Client: The site I want to bind on small ribosomal subunit protein bS16 is crowded with arginines and lysines, with tyrosines, leucines and prolines among them. How does a small helical binder meet so much charge and still cover the nonpolar surface?

The target sequence is: MATVIRLKRGGRTHDPYYRIVVMDSRERRQGKELDIIGYYQPKARPEPVTEINVEKLRYWLSIGAIPSDTVRSLMRKKGINKSQLLASQSQAS

The starting minibinder, 89 residues long, is: SRERIRAIRKGLYELIDAISDIYKRRDDDSLDDVLDALEQKVINFLIDIEAGVEDLDLEAMLEILEESEESDDEDVKELKKLVKKIIKQ

Predicted structure:
């Protein structure tokens, strides 16, 4: 069973809010998630908000979860590199 | 240019609002696949803009809409108009 990390639509009308979720790759796009690891608010003021729980991200990546292209873009914006994140889990810094 | 990117970003926000309005208004889910694909592409462009990327393949949005089985749906046609406006920026 492959797991993926992708965005799931949430929020209210005219105030879009996306959860960064882990789900089974066979699940439908808006199906039930296994975990919620962050969110993205593109219309947040004064600037867009991206929050990622780095500990949860590290865990899911370490057991093989595949981030979608959009999630990879959010990771890059936050300065999170998969290889560096996984390497640092064995060290304090 | 910065002026062009600001206009593109504004159009992308308008697209997100239009997609949200379609979800709210419709009683069926026949457009859910095409709307999700378009929305993911829009989000990826917004993230790229936030990261300073200026070379955006905006025509990919129009391809999503034109290649869908729902291409002739009135809501999809309205989305095509919005996308074409963004591409012309």
């Amino acid at each position: 069973m492959a797991t993926v990390i992708r965005l799931k639509r949430g929020g209210r009308t005219h105030d879009p809010y996306y959860r960064i979720v882990v789900m089974d790759s066979r699940e439908r796009r808006q199906g039930k998630e296994l975990d919620i690891i962050g969110y993205y608010q593109p219309k947040a003021r004064p600037e867009p908000v991206t929050e990622i729980n780095v500990e949860k991200l590290r865990y899911w990546l370490s057991i093989g979860a595949i981030p979608s292209d959009t999630v990879r873009s959010l990771m890059r914006k936050k300065g999170i590199n998969k290889s560096q994140l996984l390497a640092s889990q064995s060290q304090a810094s | 240019s910065r002026e062009r990117i600001r206009a593109i970003r504004k159009g992308l926000y308008e697209l997100i609002d239009a997609i949200s309005d379609i979800y709210k208004r419709r009683d069926d889910d026949s457009l859910d696949d095409v709307l999700d694909a378009l929305e993911q592409k829009v989000i990826n462009f917004l993230i790229d803009i936030e990261a300073g990327v200026e070379d955006l393949d905006l025509e990919a949005m129009l391809e999503i809409l034109e290649e869908s089985e729902e291409s002739d749906d009135e809501d999809v046609k309205e989305l095509k108009k919005l996308v074409k406006k963004i591409i012309k920026q």

Consultant: It presents two helices to the site. Each trial compares a mutation with the baseline, the best design so far, and only a mutation that comes out ahead is carried forward. All structures and binding effects here are computed by a model, not measured.

Client: What happens with E39D, in the binder's second helix?

Consultant: Predicted affinity is essentially unchanged. Binder Glu39 forms a salt bridge with target Arg9, and both hydrogen-bonds to and rests against target Tyr18. Aspartate keeps all of this, so the site seems to accept a carboxylate on a shorter arm. The baseline retains Glu39.

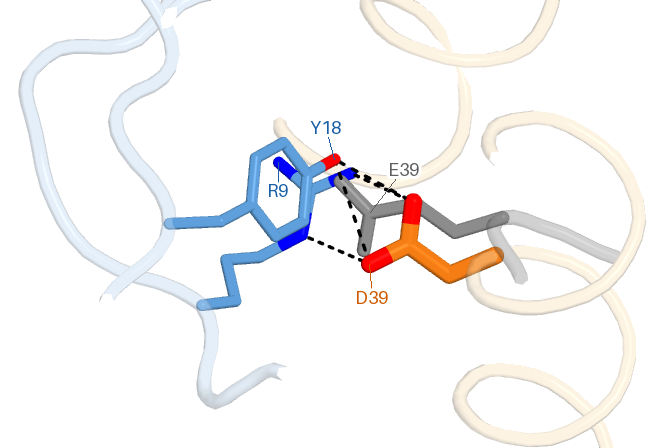
E39D beside target Arg9 and Tyr18, with the old side chain gray, the new one orange and target residues blue. These views use one predicted model apiece and draw its polar contacts as dashes; the text follows the consensus of the predictions, so the two can differ.

Client: And I16F, in the first helix?

Consultant: That variant is predicted to bind more weakly. Binder Ile16 sits against target Pro16, whereas the phenylalanine version cannot be placed with confidence. The ring may be too bulky for the space, but there are no reliable new contacts to confirm that.

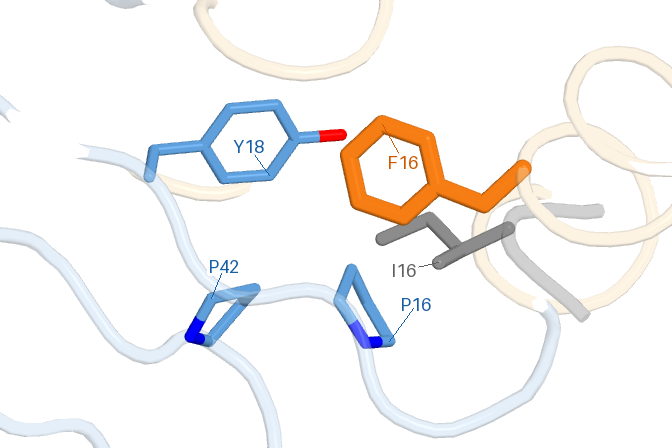
I16F with target Pro16, Tyr18 and Pro42.

Client: What does K24F do, farther along that helix?

Consultant: It is predicted to be harmless, with no gain. Lysine and phenylalanine both merely graze target Thr13, so the ring probably finds little to cover. Elsewhere, binder Asp36 gains a salt bridge to target Arg6, while binder Tyr23 loses its packing against target Arg9.

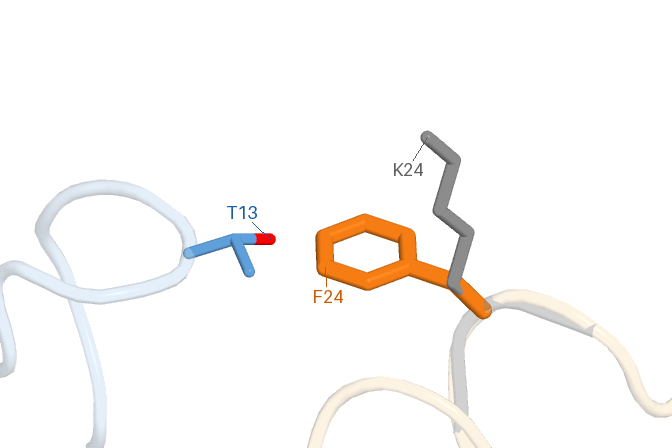
K24F near target Thr13, with the old binder laid onto the new pose.

Client: How does I47R fare in the second helix?

Consultant: Predicted affinity decreases sharply. Binder Ile47 nestles against target Tyr40, Ser73 and Leu74, and with arginine the model finds no dependable arrangement. A likely reason is that a compact hydrocarbon suits this largely nonpolar patch, while arginine brings a positive charge that is costly to shield from water.

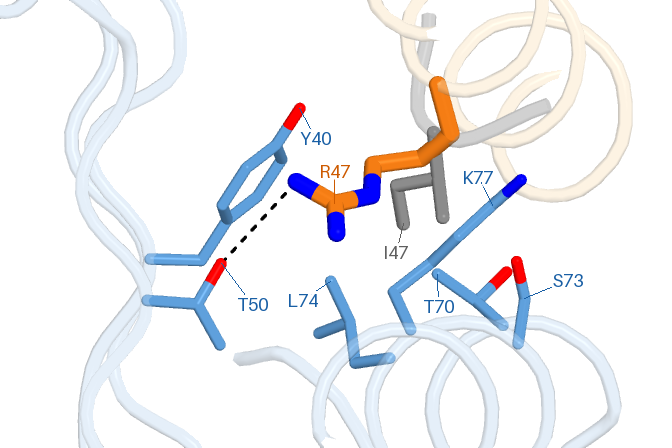
I47R among target Tyr40, Thr70, Ser73, Leu74 and Lys77.

Client: Back at binder position 16, what about I16V?

Consultant: It comes out level with the baseline in the prediction. Valine still reaches target Pro16. Binder Tyr23 shifts from target Arg9 to Arg29, binder Lys24 gains a hydrogen bond to target Thr13, and binder Asp33 loses its salt bridge to target Arg29. Position 16 appears to tolerate a smaller branched side chain better than a large ring.

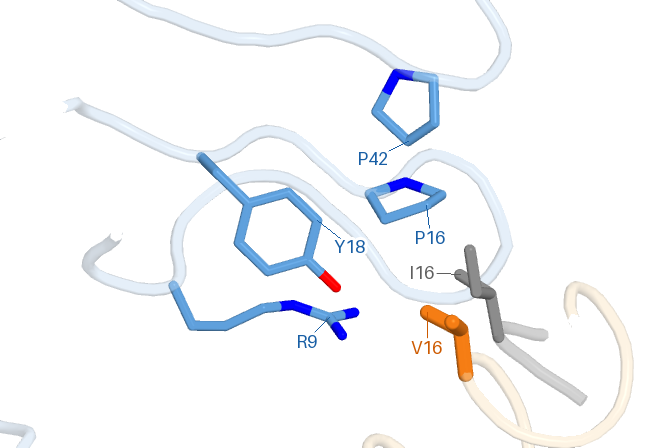
I16V with target Arg9, Pro16, Tyr18 and Pro42.

Client: What comes of S20G, in the first helix?

Consultant: Predicted affinity increases greatly, and Gly20 joins the baseline. The serine hydrogen-bonds to target Arg9, while glycine only brushes target Arg9 and Thr13. But the backbone of binder Ile16 now hydrogen-bonds to that arginine, and binder Asp21 meets target Thr13 and hydrogen-bonds to target His14. The salt bridge from binder Asp33 to target Arg29 is lost.

Glycine usually destabilizes a helix, so my inference is that removing the side chain repays that cost by letting the helix settle closer to the target.

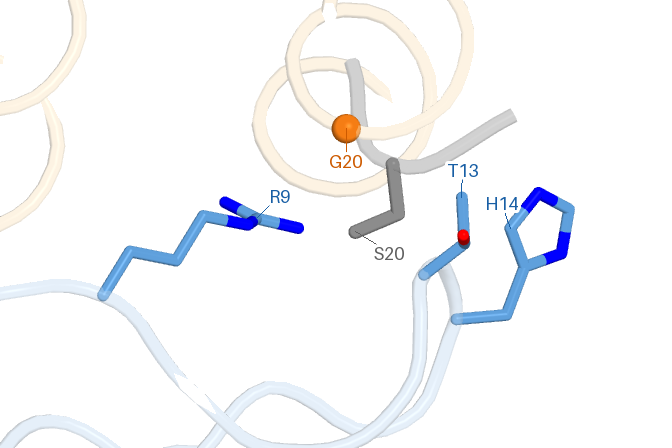
S20G with target Arg9, Thr13 and His14.

Client: And A51I, in the second helix?

Consultant: This comes out ahead in the prediction and is carried forward. Binder Ala51 has no consistent partner, but isoleucine reaches target Arg76 and Lys77. Both have hydrocarbon stretches beneath their charged tips, which plausibly give a larger nonpolar side chain something to lie against.

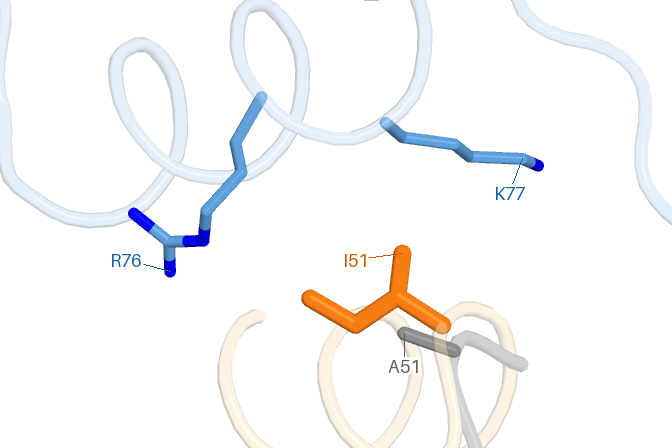
A51I with target Arg76 and Lys77.

Client: Does D21E change anything in the first helix?

Consultant: Predicted affinity stays about the same. Glutamate keeps the contact with target Thr13 and the hydrogen bond to target His14, though it no longer packs against the histidine. Binder Asp17 also gains a hydrogen bond to that histidine. Either acid seems adequate, and Asp21 stays.

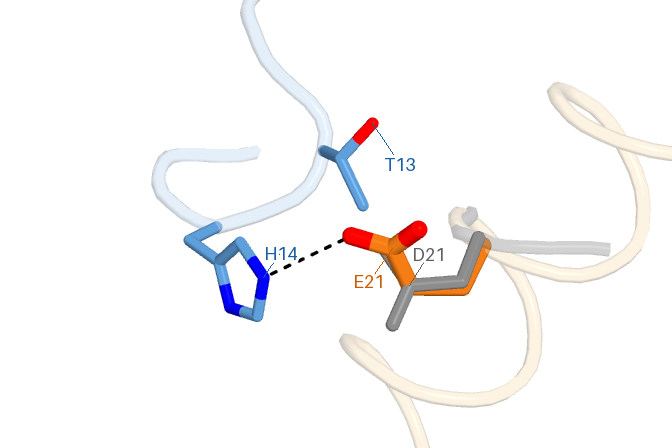
D21E with target Thr13 and His14.

Client: What about D36Y, in the second helix?

Consultant: The prediction is a tie. Tyrosine gives up the aspartate's salt bridge to target Arg6 but still leans on target Arg29. That second arginine gains a salt bridge from binder Asp33 and loses its contacts with binder Tyr23. These exchanges may roughly cancel.

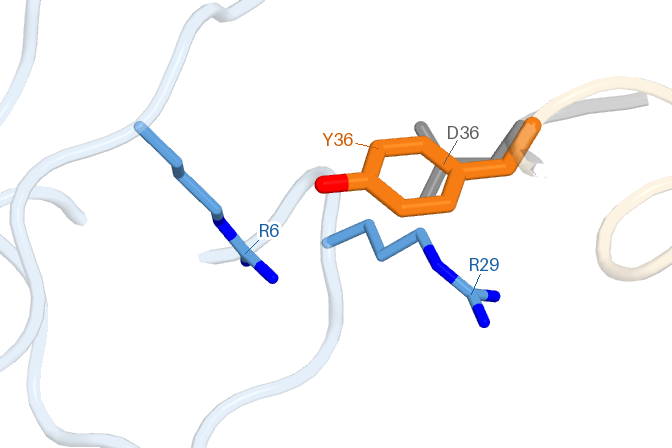
D36Y with target Arg6 and Arg29.

Client: How does N44L do in the same helix?

Consultant: It is predicted to bind about as tightly as the baseline. Binder Asn44 touches target Thr70 and hydrogen-bonds to target Ser73. Leucine drops the bond and lies against target Asp69 and Thr70, apparently trading a polar contact for packing of similar worth.

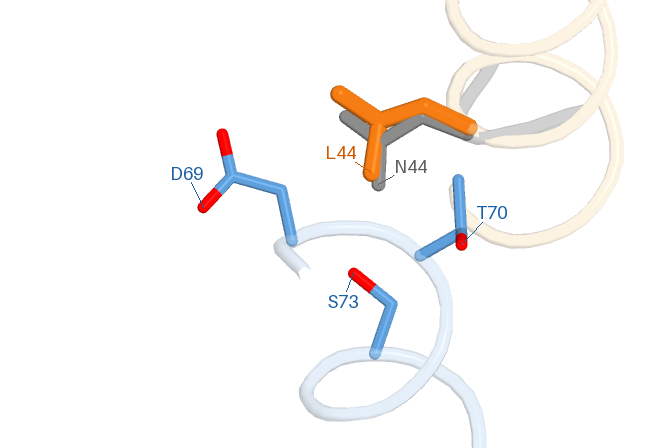
N44L with target Asp69, Thr70 and Ser73.

Client: And nearby, L46F?

Consultant: Predicted affinity is lower. Binder Leu46 only skims target Tyr40 and Pro42, while phenylalanine makes fuller contact with the proline. The contacts do not explain the decrease, and Leu46 stays.

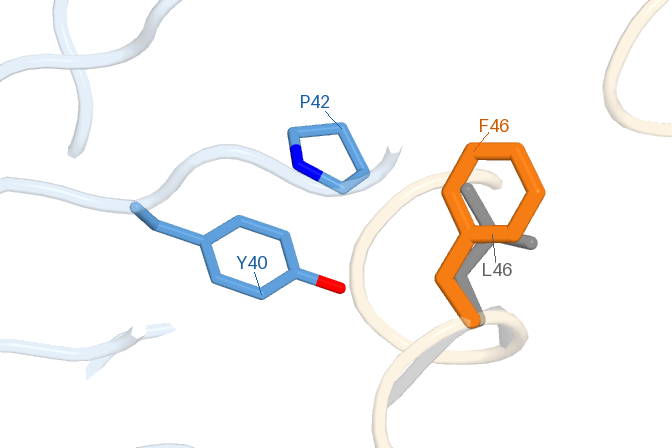
L46F with target Tyr40 and Pro42.

Client: Returning to binder position 39, what does E39M do?

Consultant: It comes out far behind in the prediction. Methionine still rests on target Tyr18, but loses the hydrogen bond to it and the salt bridge to target Arg9. The link from the binder's Ile16 backbone to that arginine also goes, as does the bridge from binder Asp36 to target Arg6, and binder Asn44 switches its hydrogen bond from target Ser73 to Thr70. Since aspartate is tolerated, the carboxylate seems to matter more than side-chain length.

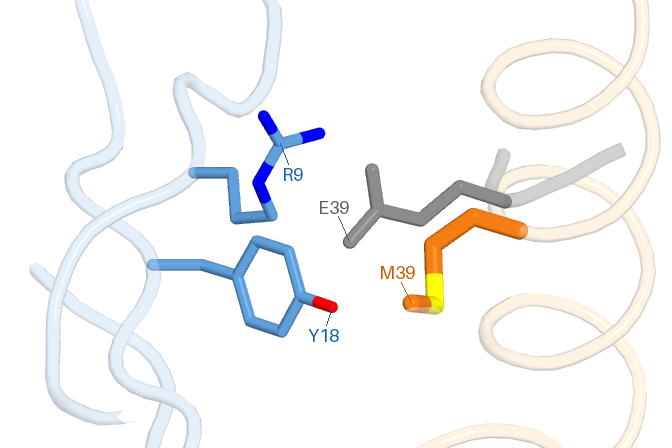
E39M with target Arg9 and Tyr18.

Client: And E39K?

Consultant: That variant is predicted to bind much more weakly. Its placement is too uncertain to read contacts from. Lysine would put a positive charge where glutamate pairs with target Arg9, so repulsion is plausible, though methionine suggests that losing the acid is damaging enough.

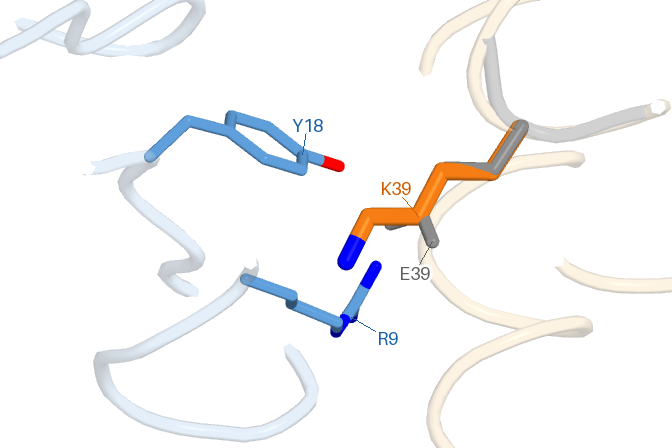
E39K with target Arg9 and Tyr18, the variant laid onto the earlier design's pose.

Client: What about Q40E, next door?

Consultant: There is no real change in predicted affinity. Glutamine and glutamate alike make only glancing contact with target Thr70. An extra negative charge seems to earn little without a partner, even against so basic a site.

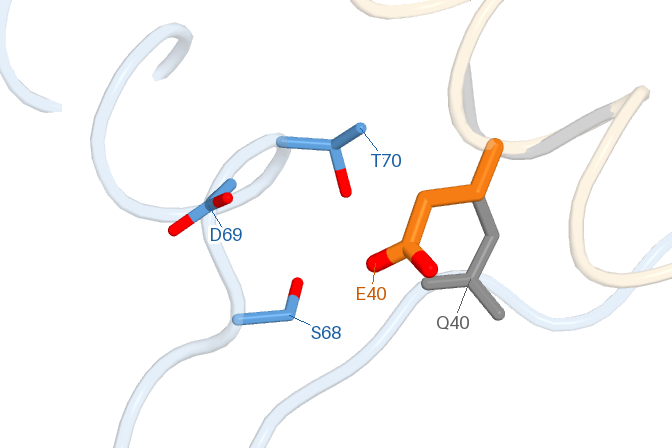
Q40E with target Ser68, Asp69 and Thr70.

Client: How does Y23I fare in the first helix?

Consultant: The mutation is predicted to be harmless. In the baseline, binder Tyr23 lies against target Arg29 and hydrogen-bonds to it. Isoleucine makes no lasting contact, and the bridge from binder Asp36 to target Arg6 disappears too. Those interactions therefore look dispensable.

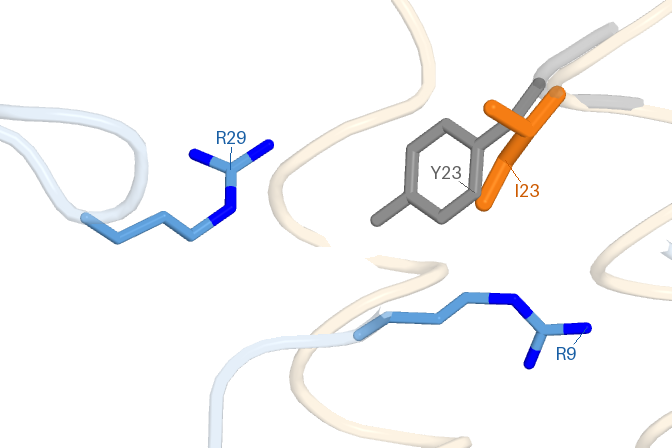
Y23I with target Arg9 and Arg29.

Client: And Y23F?

Consultant: Predicted affinity holds steady. Phenylalanine keeps the ring against target Arg29 but lacks the hydroxyl for the hydrogen bond. This agrees with the isoleucine trial in suggesting that the bond adds little. Tyr23 remains in the baseline.

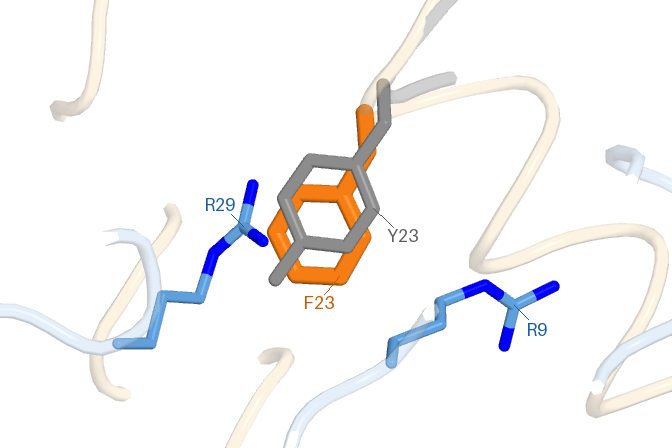
Y23F with target Arg9 and Arg29.

Client: What happens with N44T, in the second helix?

Consultant: It is predicted to bind more tightly, so Thr44 enters the baseline. Where asparagine hydrogen-bonds to target Ser73, threonine bonds to target Thr70. The backbone of binder Gln40 also bonds to target Thr70, binder Asp48 takes over target Ser73, and binder Ile47 reaches target Lys77, although binder Ile43 loses touch with target Leu7. Leucine brings no gain here, so a short polar side chain may be what lets this network form.

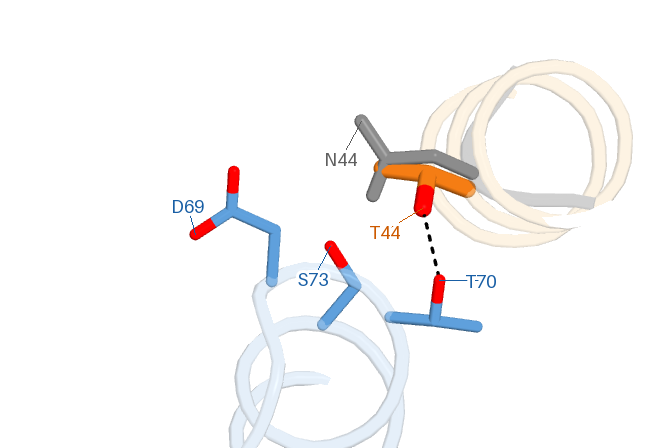
N44T with target Asp69, Thr70 and Ser73.

Client: What does Y23R do?

Consultant: It is predicted to be harmful. Binder Tyr23 now lies against target Arg9 and Arg29, and arginine puts a positive charge close to both. Target Arg9 loses its hydrogen bond to the binder's Ile16 backbone and its packing with binder Glu39, and the bridge from binder Asp36 to target Arg6 breaks. With isoleucine and phenylalanine both tolerated, repulsion is a likelier cause than the missing tyrosine.

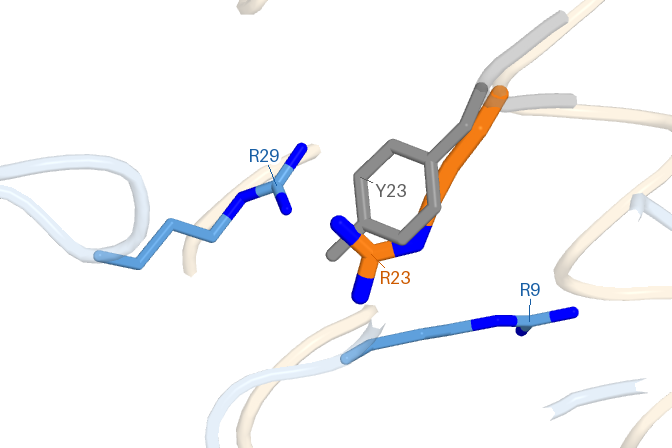
Y23R with target Arg9 and Arg29.

Client: And K24D, beside it?

Consultant: It comes out neither ahead nor behind in the prediction. Binder Lys24 rests on target Thr13 in this baseline, and aspartate keeps that contact while adding a hydrogen bond to it. Together with the phenylalanine trial, this suggests a position that cares little about charge. Lys24 stays.

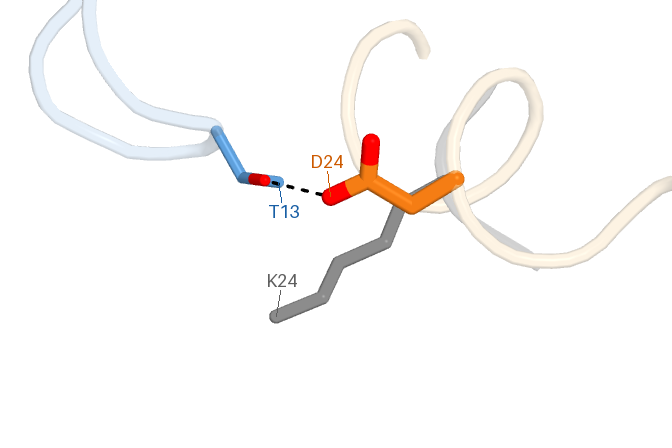
K24D with target Thr13.

Client: Which design is best overall?

Consultant: The one carrying S20G, N44T and A51I. Its predicted affinity is far higher than the starting design's, and its interface is modelled with confidence.

Its sequence is: SRERIRAIRKGLYELIDAIGDIYKRRDDDSLDDVLDALEQKVITFLIDIEIGVEDLDLEAMLEILEESEESDDEDVKELKKLVKKIIKQ

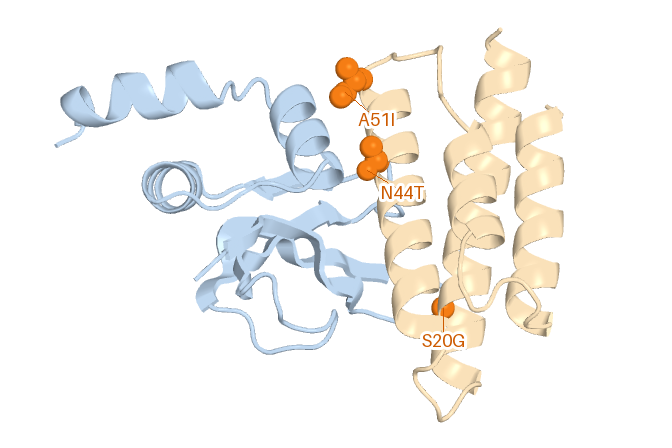
The whole final complex, with the target pale blue, the binder pale orange and the side chains that differ from the start as orange spheres.

Client: So what does this target want from a binder?

Consultant: The predictions favor an acid at binder position 39, either glutamate or aspartate, to engage target Arg9 and Tyr18. Farther along that helix, they favor isoleucine at 47 against target Tyr40, Ser73 and Leu74, isoleucine at 51 against target Arg76 and Lys77, and threonine at 44 to hydrogen-bond with target Thr70. On the first helix, they favor glycine at 20 and a modest branched side chain, isoleucine or valine, at 16.

Binder Tyr13 and Ile43 add packing in the model, and binder Asp17, Asp48 and Glu50 pair with target Lys43, Arg76 and Lys77 respectively, but no trial tests those positions directly. Binder positions 21, 24, 36 and 40 accept the substitutions tried, and 23 accepts the uncharged ones.

The predictions argue against removing the acid at binder position 39, placing phenylalanine at 16 or 46, or introducing positive charge at 23, 39 or 47. They favor a well-placed carboxylate, snug nonpolar packing and room for the first helix to approach.